Substitutions in a minibinder against a DUF4258 protein

An arginine on an exposed target strand offers a binder two things at once: a backbone to pair with and a positive charge to match. The target is a DUF4258 domain-containing protein from Actinomycetes, possibly a single domain of it, and the binder is a 93-residue minibinder. All structures and binding effects here are computed, and none has been tested experimentally.

Target sequence: MWHHLCYGFEVKIVRTTHFQQEQAADEITESEIALAWMRPELERESQDHPGAVVRTATVPDGSRVTVVGRSSSETLIFITTWRH

Starting binder: DDGDEEWRVRFEFDKKDDTALLIITAPKDSDAKKVVTEDFKKVLGSAMTTTATEGKDEVTYSIFIRNAKKNLSKEPDSGLAQLILSINAGALQ

Folding the sequences together gives this model.
Amino acid sequence: MWHHLCYGFEVKIVRTTHFQQEQAADEITESEIALAWMRPELERESQDHPGAVVRTATVPDGSRVTVVGRSSSETLIFITTWRH
Amino acid sequence: DDGDEEWRVRFEFDKKDDTALLIITAPKDSDAKKVVTEDFKKVLGSAMTTTATEGKDEVTYSIFIRNAKKNLSKEPDSGLAQLILSINAGALQ
């Protein structure tokens, strides 16, 4: 029986159609998105997207990237992003 | 045109054997192939064994990782690979 030997997590990651479009338009890399989400310099509640947070970081080229996401215990939804 | 892109990521750690199983299900047209075959492979090398199962519109990668404590402490170059590892370690909170 394996269930006593396994400990784990399950997460759904959703990149909305809008997020994908904005990421492409501003040429934001996956690394920049991850940096803004995981190591934000600024964080606030979203006014436009209930339950979402707005996170901003300075990325290696000196520009700033903002990611808007909504997270729950098992789901992370990336809603929009932009470069400043 | 395809709407939202959804990834399902499951992570299991076997403390006794010091192994991990990372299961990623993502759309066939997503970056998942690159993440698994390039980004994780660069970091994990011979410590990972990968199988892929193609479904109708999705691909499922099963990534078996030996010496998990040592190898999962390494940082991938790709931010998406790092995000996946952090989420699986409970980093959402």
């Amino acid at each position: 029986m394996w269930h006593h030997l396994c400990y784990g997590f399950e997460v759904k990651i959703v990149r909305t159609t809008h997020f994908q479009q904005e990421q492409a338009a501003d040429e934001i890399t996956e690394s920049e998105i991850a940096l803004a989400w995981m190591r934000p310099e600024l964080e606030r509640e979203s006014q436009d997207h209930p339950g979402a947070v707005v996170r901003t970081a300075t990325v290696p080229d000196g520009s700033r990237v903002t990611v808007v996401g909504r997270s729950s215990s098992e789901t992370l939804i990336f809603i929009t992003t932009w470069r400043h | 045109d395809d709407g939202d892109e959804e990834w399902r990521v499951r992570f299991e750690f076997d403390k006794k054997d010091d192994t991990a199983l990372l299961i990623i299900t993502a759309p066939k047209d997503s970056d998942a192939k690159k993440v698994v075959t390039e980004d994780f492979k660069k970091v994990l090398g011979s410590a990972m064994t990968t199988t892929a199962t193609e479904g109708k519109d999705e691909v499922t990668y099963s990534i078996f990782i030996r010496n998990a404590k040592k190898n999962l402490s390494k940082e991938p170059d790709s931010g998406l690979a790092q995000l996946i590892l952090s989420i699986n370690a409970g980093a959402l909170q």

Target residues are marked as such, and all others belong to the binder. In the first strand, E5, W7, V9, F11 and F13 pair their backbones with target R15, I13, V11, F9 and Y7, while the third helix rests L83 against target M38 and F78. Each trial modifies the incumbent, the best design so far, and is compared with it.

In trial 1, if D4->T, E5->K, E12->M and D14->N are introduced, binding is predicted to weaken greatly. No reliable complex emerges, so only the old contacts offer clues. Loop residue D4 lies against target V14 and T16 and hydrogen-bonds to the backbone of target T17. E5 forms a salt bridge with target R15, which a lysine would probably repel.

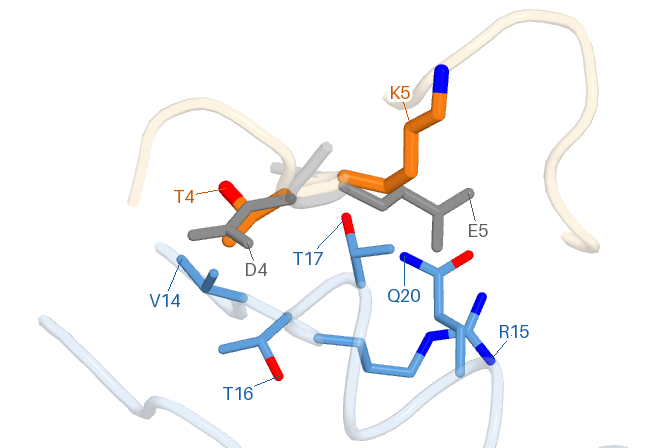
D4->T and E5->K near target R15 and T17, with old side chains gray, new ones orange and target residues blue. Here and below, any dashes link polar atoms that lie close in one sampled model; the discussion ignores those that don't recur across predictions.

With E5->N, E6->S, D77->H and A89->L in trial 2, the modeled complex seems more loosely bound. N5 keeps the backbone pairing, but the neutral residues at 5 and 6 give up salt bridges to target R15 and K12. A new bridge from D31 to target R15 apparently fails to compensate. The starting design stays.

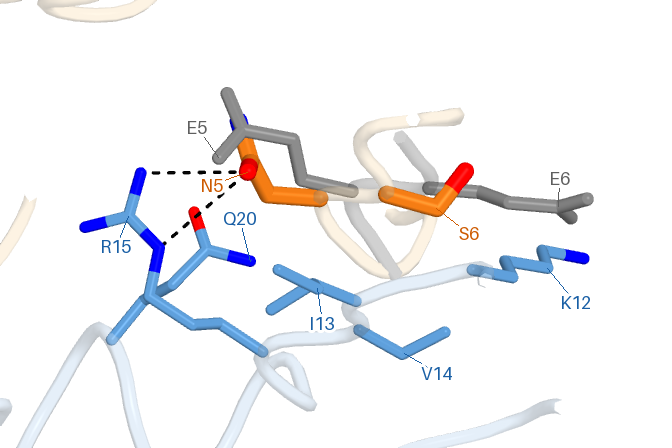
E5->N and E6->S beside target K12 and R15.

With W7->T, F13->R, I87->Q and N88->D in trial 3, predicted binding improves. T7 and R13 preserve the strand pairing, and R13 also leans against target Y7. At the end of the third helix, Q87 meets target F9 and V11, and neighboring D88 meets target Y7 and F9, where the old residues made only glancing contact. Fuller coverage of this aromatic patch may explain the gain. All four substitutions are carried forward.

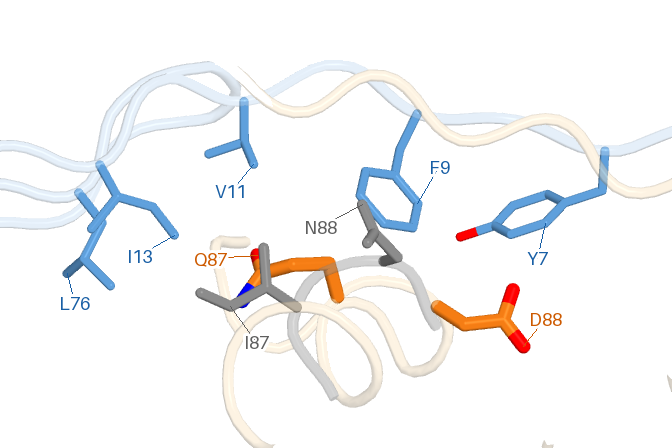
I87->Q and N88->D near target Y7, F9 and V11.

In trial 4, if D4->T, E5->D, E6->R and E75->I are introduced, binding is expected to weaken sharply, and the variant cannot be placed with confidence. R6 puts a positive charge where E6 pairs with target K12, and I75 cannot replace the salt bridge from loop residue E75 to target R39. Poorer charge matching is a plausible cause.

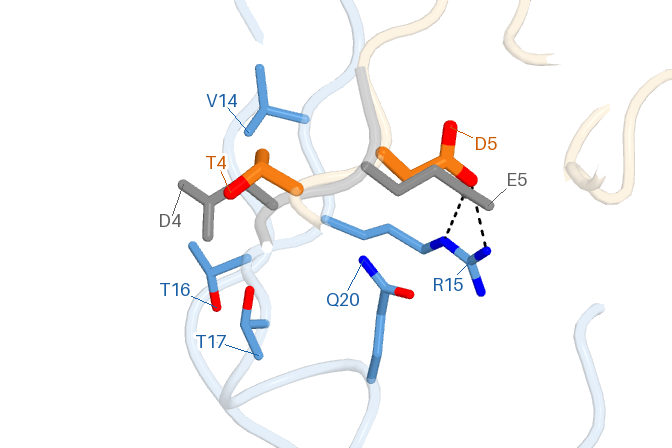
D4->T and E5->D beside target V14, R15 and T17.

With D14->N, F64->S, A81->L and G90->N in trial 5, the modeled complex seems more tightly bound. At the end of the first strand, neutral N14 settles against target C6, which aspartate only grazes. The other three make no lasting target contact, though they could act through the binder's fold. All four join the incumbent.

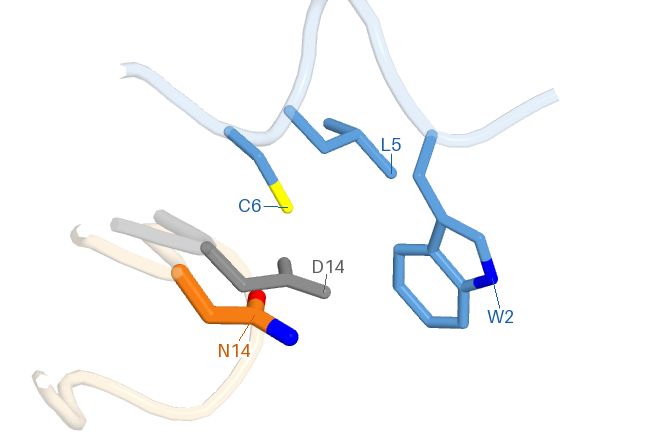
D14->N near target L5 and C6.

With E5->D, N14->D, D39->Y and D88->S in trial 6, predicted binding weakens greatly. The shorter D5 still bridges to target R15, so the trouble may lie at the strand's other end, where D14 leaves target C6 and K15 loses its backbone pairing with target L5. The incumbent stands.

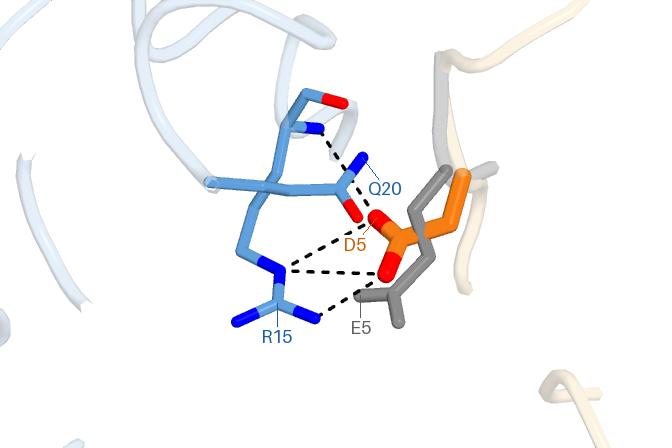
E5->D beside target R15 and Q20.

In trial 7, if T53->V is introduced, binding is predicted to stay about the same. Neither side chain at this third-strand position engages the target, and the loss of a hydrogen bond between D77 and target S31 seems to cost little. T53 stays.

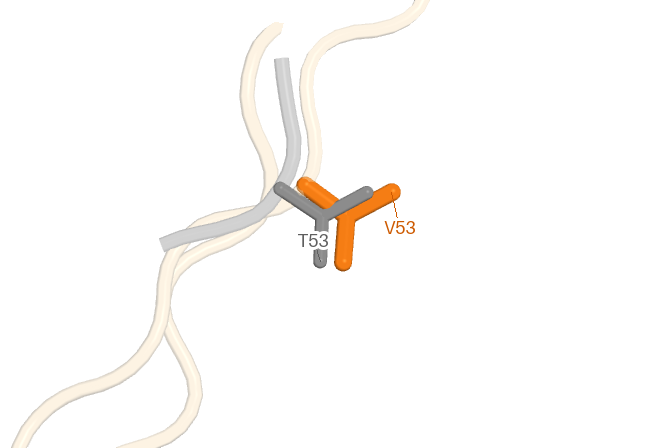
T53->V, with no target residue close enough to draw.

With T7->H, E75->S, L83->W and Q87->Y in trial 8, the modeled complex seems far more loosely bound. L83 fits against target A34, M38 and F78, whereas tryptophan lies against target I13 instead, perhaps because it is too bulky for the original spot. S75 also loses the bridge to target R39. Although Y87 adds contacts with target V11 and S72, the set is dropped.

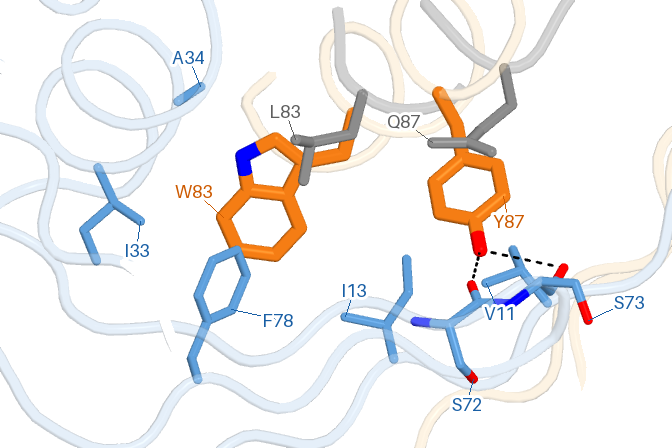
L83->W and Q87->Y among target V11, I13, A34, S72 and F78.

With T7->Y, R13->F, N14->D and E75->F in trial 9, predicted binding falls steeply. Backbone pairing survives at 7 and 13, but the bridge to target R39 disappears, D14 only brushes target C6, and Q87 leaves target F9. Strand pairing alone appears insufficient.

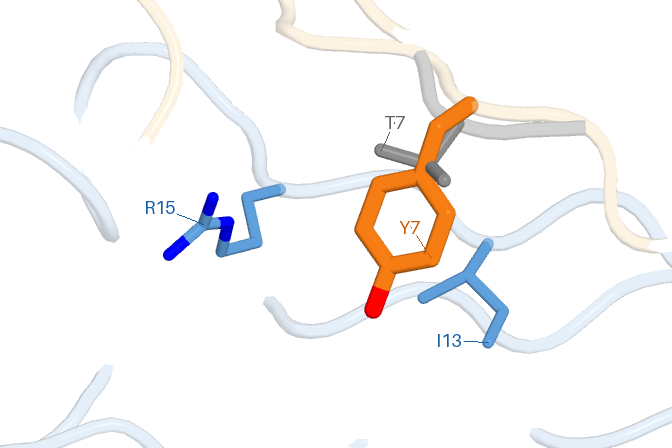
T7->Y near target I13 and R15.

In trial 10, if G3->Q, S78->Q, L80->I and D88->A are introduced, binding is expected to weaken. Q3 keeps glycine's backbone hydrogen bonds to target T17 and Q20, and A88 rests on target F9. The cost may lie in the third helix, where position 80 trades a backbone hydrogen bond to target E30 for simple packing and S86 loses touch with target M38.

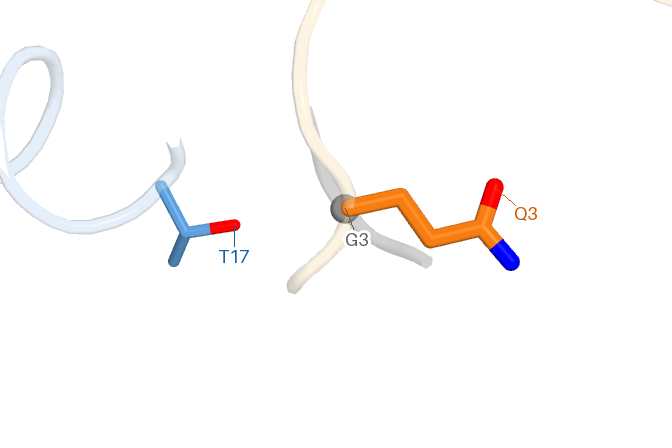
G3->Q beside target T17.

With E5->W, R8->Y, V9->L and Q82->F in trial 11, the modeled complex seems much more loosely bound. The new strand residues add packing against target Q20, K12, V11 and I13. However, W5 cannot form a salt bridge with target R15, and F82 gives up the helix contact with target A34. More hydrophobic contact does not appear to repay those losses.

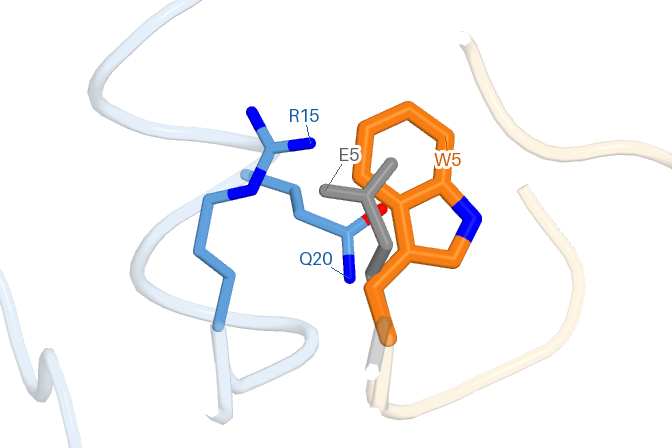
E5->W beside target R15 and Q20.

With T50->V in trial 12, predicted binding holds steady. This swaps a hydroxyl for a methyl on the third strand, outside the interface. K15 gains a contact with target Y7 to no evident benefit, and T50 is retained.

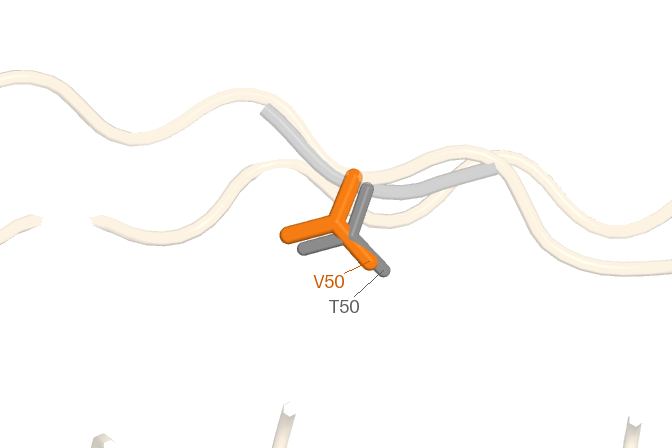
T50->V, with no target residue within drawing range.

In trial 13, if K16->N is introduced, binding is expected to change little. The loop asparagine sits more closely against target L5 than lysine does, but this peripheral contact seems to matter little. The incumbent keeps K16.

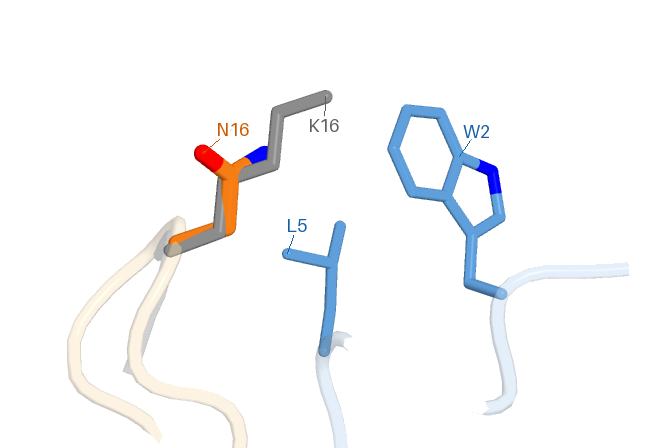
K16->N near target W2 and L5.

With F11->Q, K16->I, Q82->R and A91->I in trial 14, the complex is predicted to be far looser, and its arrangement is uncertain. Q11 removes an aromatic ring that rests on target F9, while R82 brings a charge to a position facing nonpolar target A34. Either could hurt, but the trial cannot separate them.

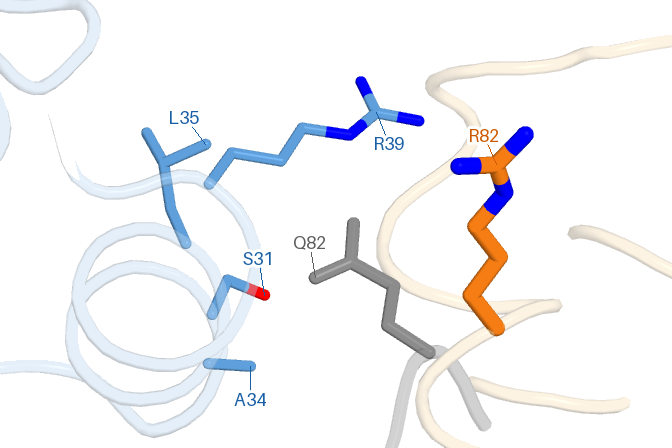
Q82->R laid onto the earlier design's pose, near target A34, L35 and R39.

With R10->G in trial 15, computed binding is essentially unchanged. Removing this first-strand side chain loses most of the contact with target E10, while Q87 and N90 gain contacts with target V11 and Y7. Despite their opposite charges, R10 and target E10 form no salt bridge in the incumbent, which may explain the tolerance. R10 stays.

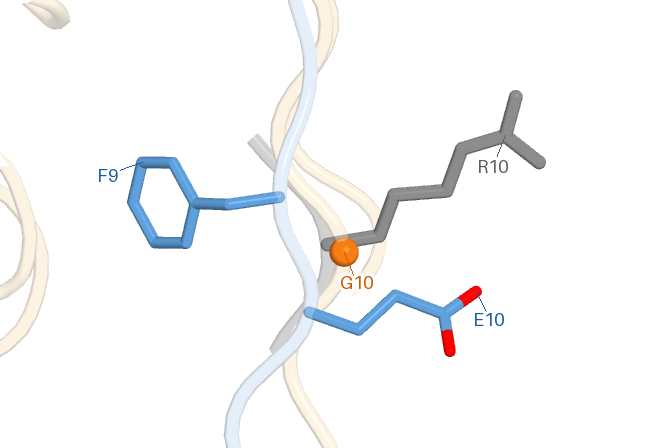
R10->G beside target F9 and E10.

In trial 16, if A89->P is introduced, binding is predicted to improve. Neither residue holds a target contact, but proline restricts the backbone and may steady the loop after the third helix. Nearby, L83 gains contact with target W37, Q87 reaches target V11, and D88 hydrogen-bonds to target Y7. Contacts from N14 to target C6 and from D77 to target S31 lapse. P89 is carried forward.

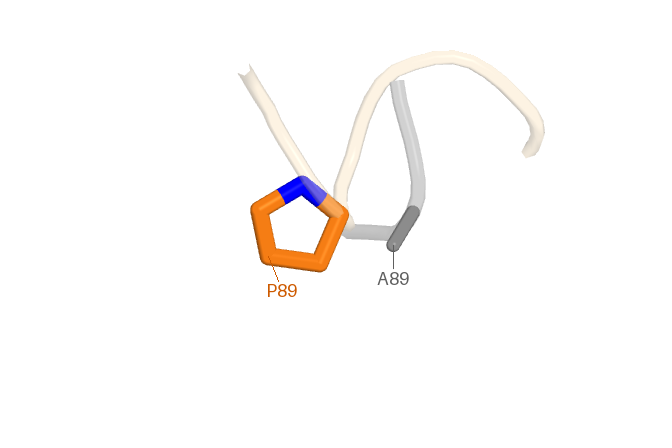
A89->P, with no target residue near enough to show.

With D1->Q, D4->E, F11->Y and L80->Y in trial 17, the modeled complex seems far more loosely bound. The longer E4 keeps its charge but loses contact with target T16 and the hydrogen bond to target T17. Y11 still meets target F9, while Y80 finds no steady partner. The binder shifts and the bridge from E75 to target R39 breaks, so no single cause stands out.

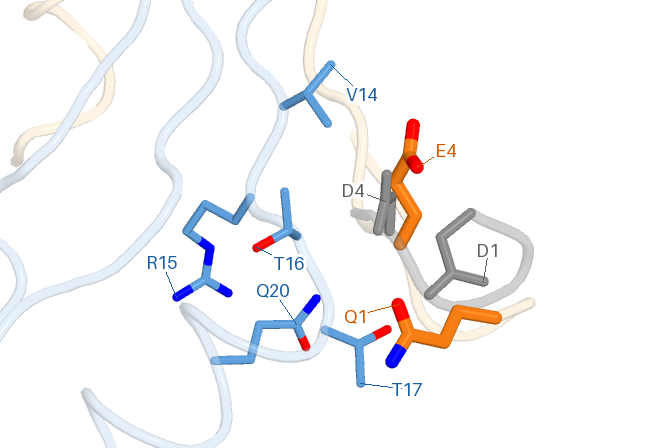
D4->E and D1->Q near target V14, T16 and T17.

With R13->V, N14->W, E75->W and A91->F in trial 18, predicted binding weakens greatly, and no dependable arrangement is found. Removing the arginine that lies against target Y7 and the glutamate that pairs with target R39 may contribute, as may crowding from the new aromatic side chains.

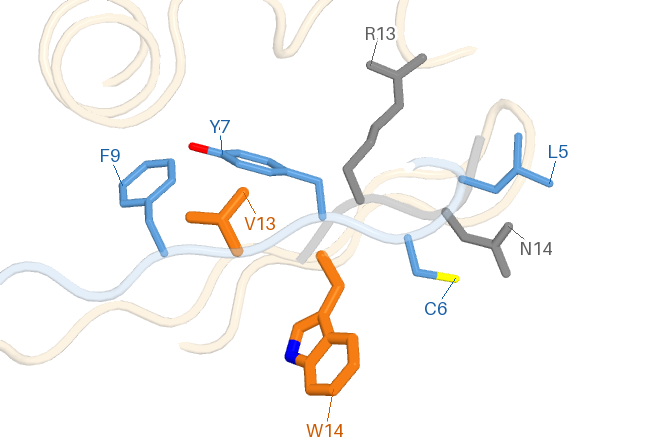
R13->V and N14->W laid onto the earlier design's pose, near target C6 and Y7.

The best design combines the substitutions of trials 3, 5 and 16. It is predicted to bind far better than the start, with a confidently modeled interface.

Final binder: DDGDEETRVRFERNKKDDTALLIITAPKDSDAKKVVTEDFKKVLGSAMTTTATEGKDEVTYSISIRNAKKNLSKEPDSGLLQLILSQDPNALQ

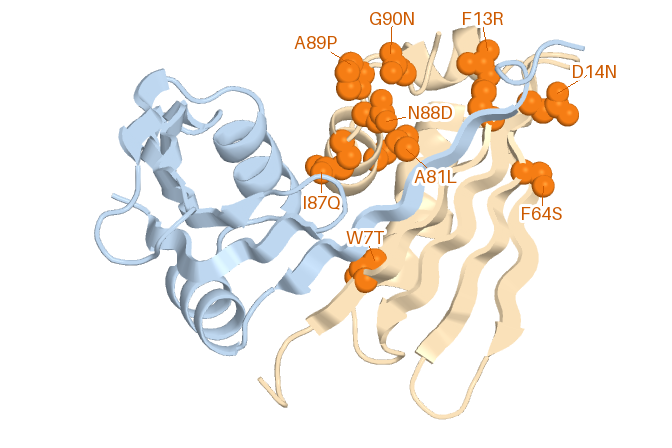
The final complex, with the target pale blue, the binder pale orange and side chains that differ from the start as orange spheres.

The predictions favor a binder that pairs its backbone along the target from L5 to R15, with nonpolar V9 and aromatic F11 against target V11 and F9. They favor a short hydrogen-bonding aspartate at 4 beside target T17, and glutamates at 5, 6 and 75 facing target R15, K12 and R39. Leucine at 83 suits the hydrophobic patch of target A34, W37, M38 and F78. Polar R13, Q87 and D88 cover target Y7, F9 and V11, apparently helped by proline at 89.

The predictions disfavor removing or reversing those acidic charges, lengthening D4, and placing bulky aromatics at 80 or 83. Among the gains, only P89 is tested alone, so the other preferences remain inferences from contacts and grouped substitutions.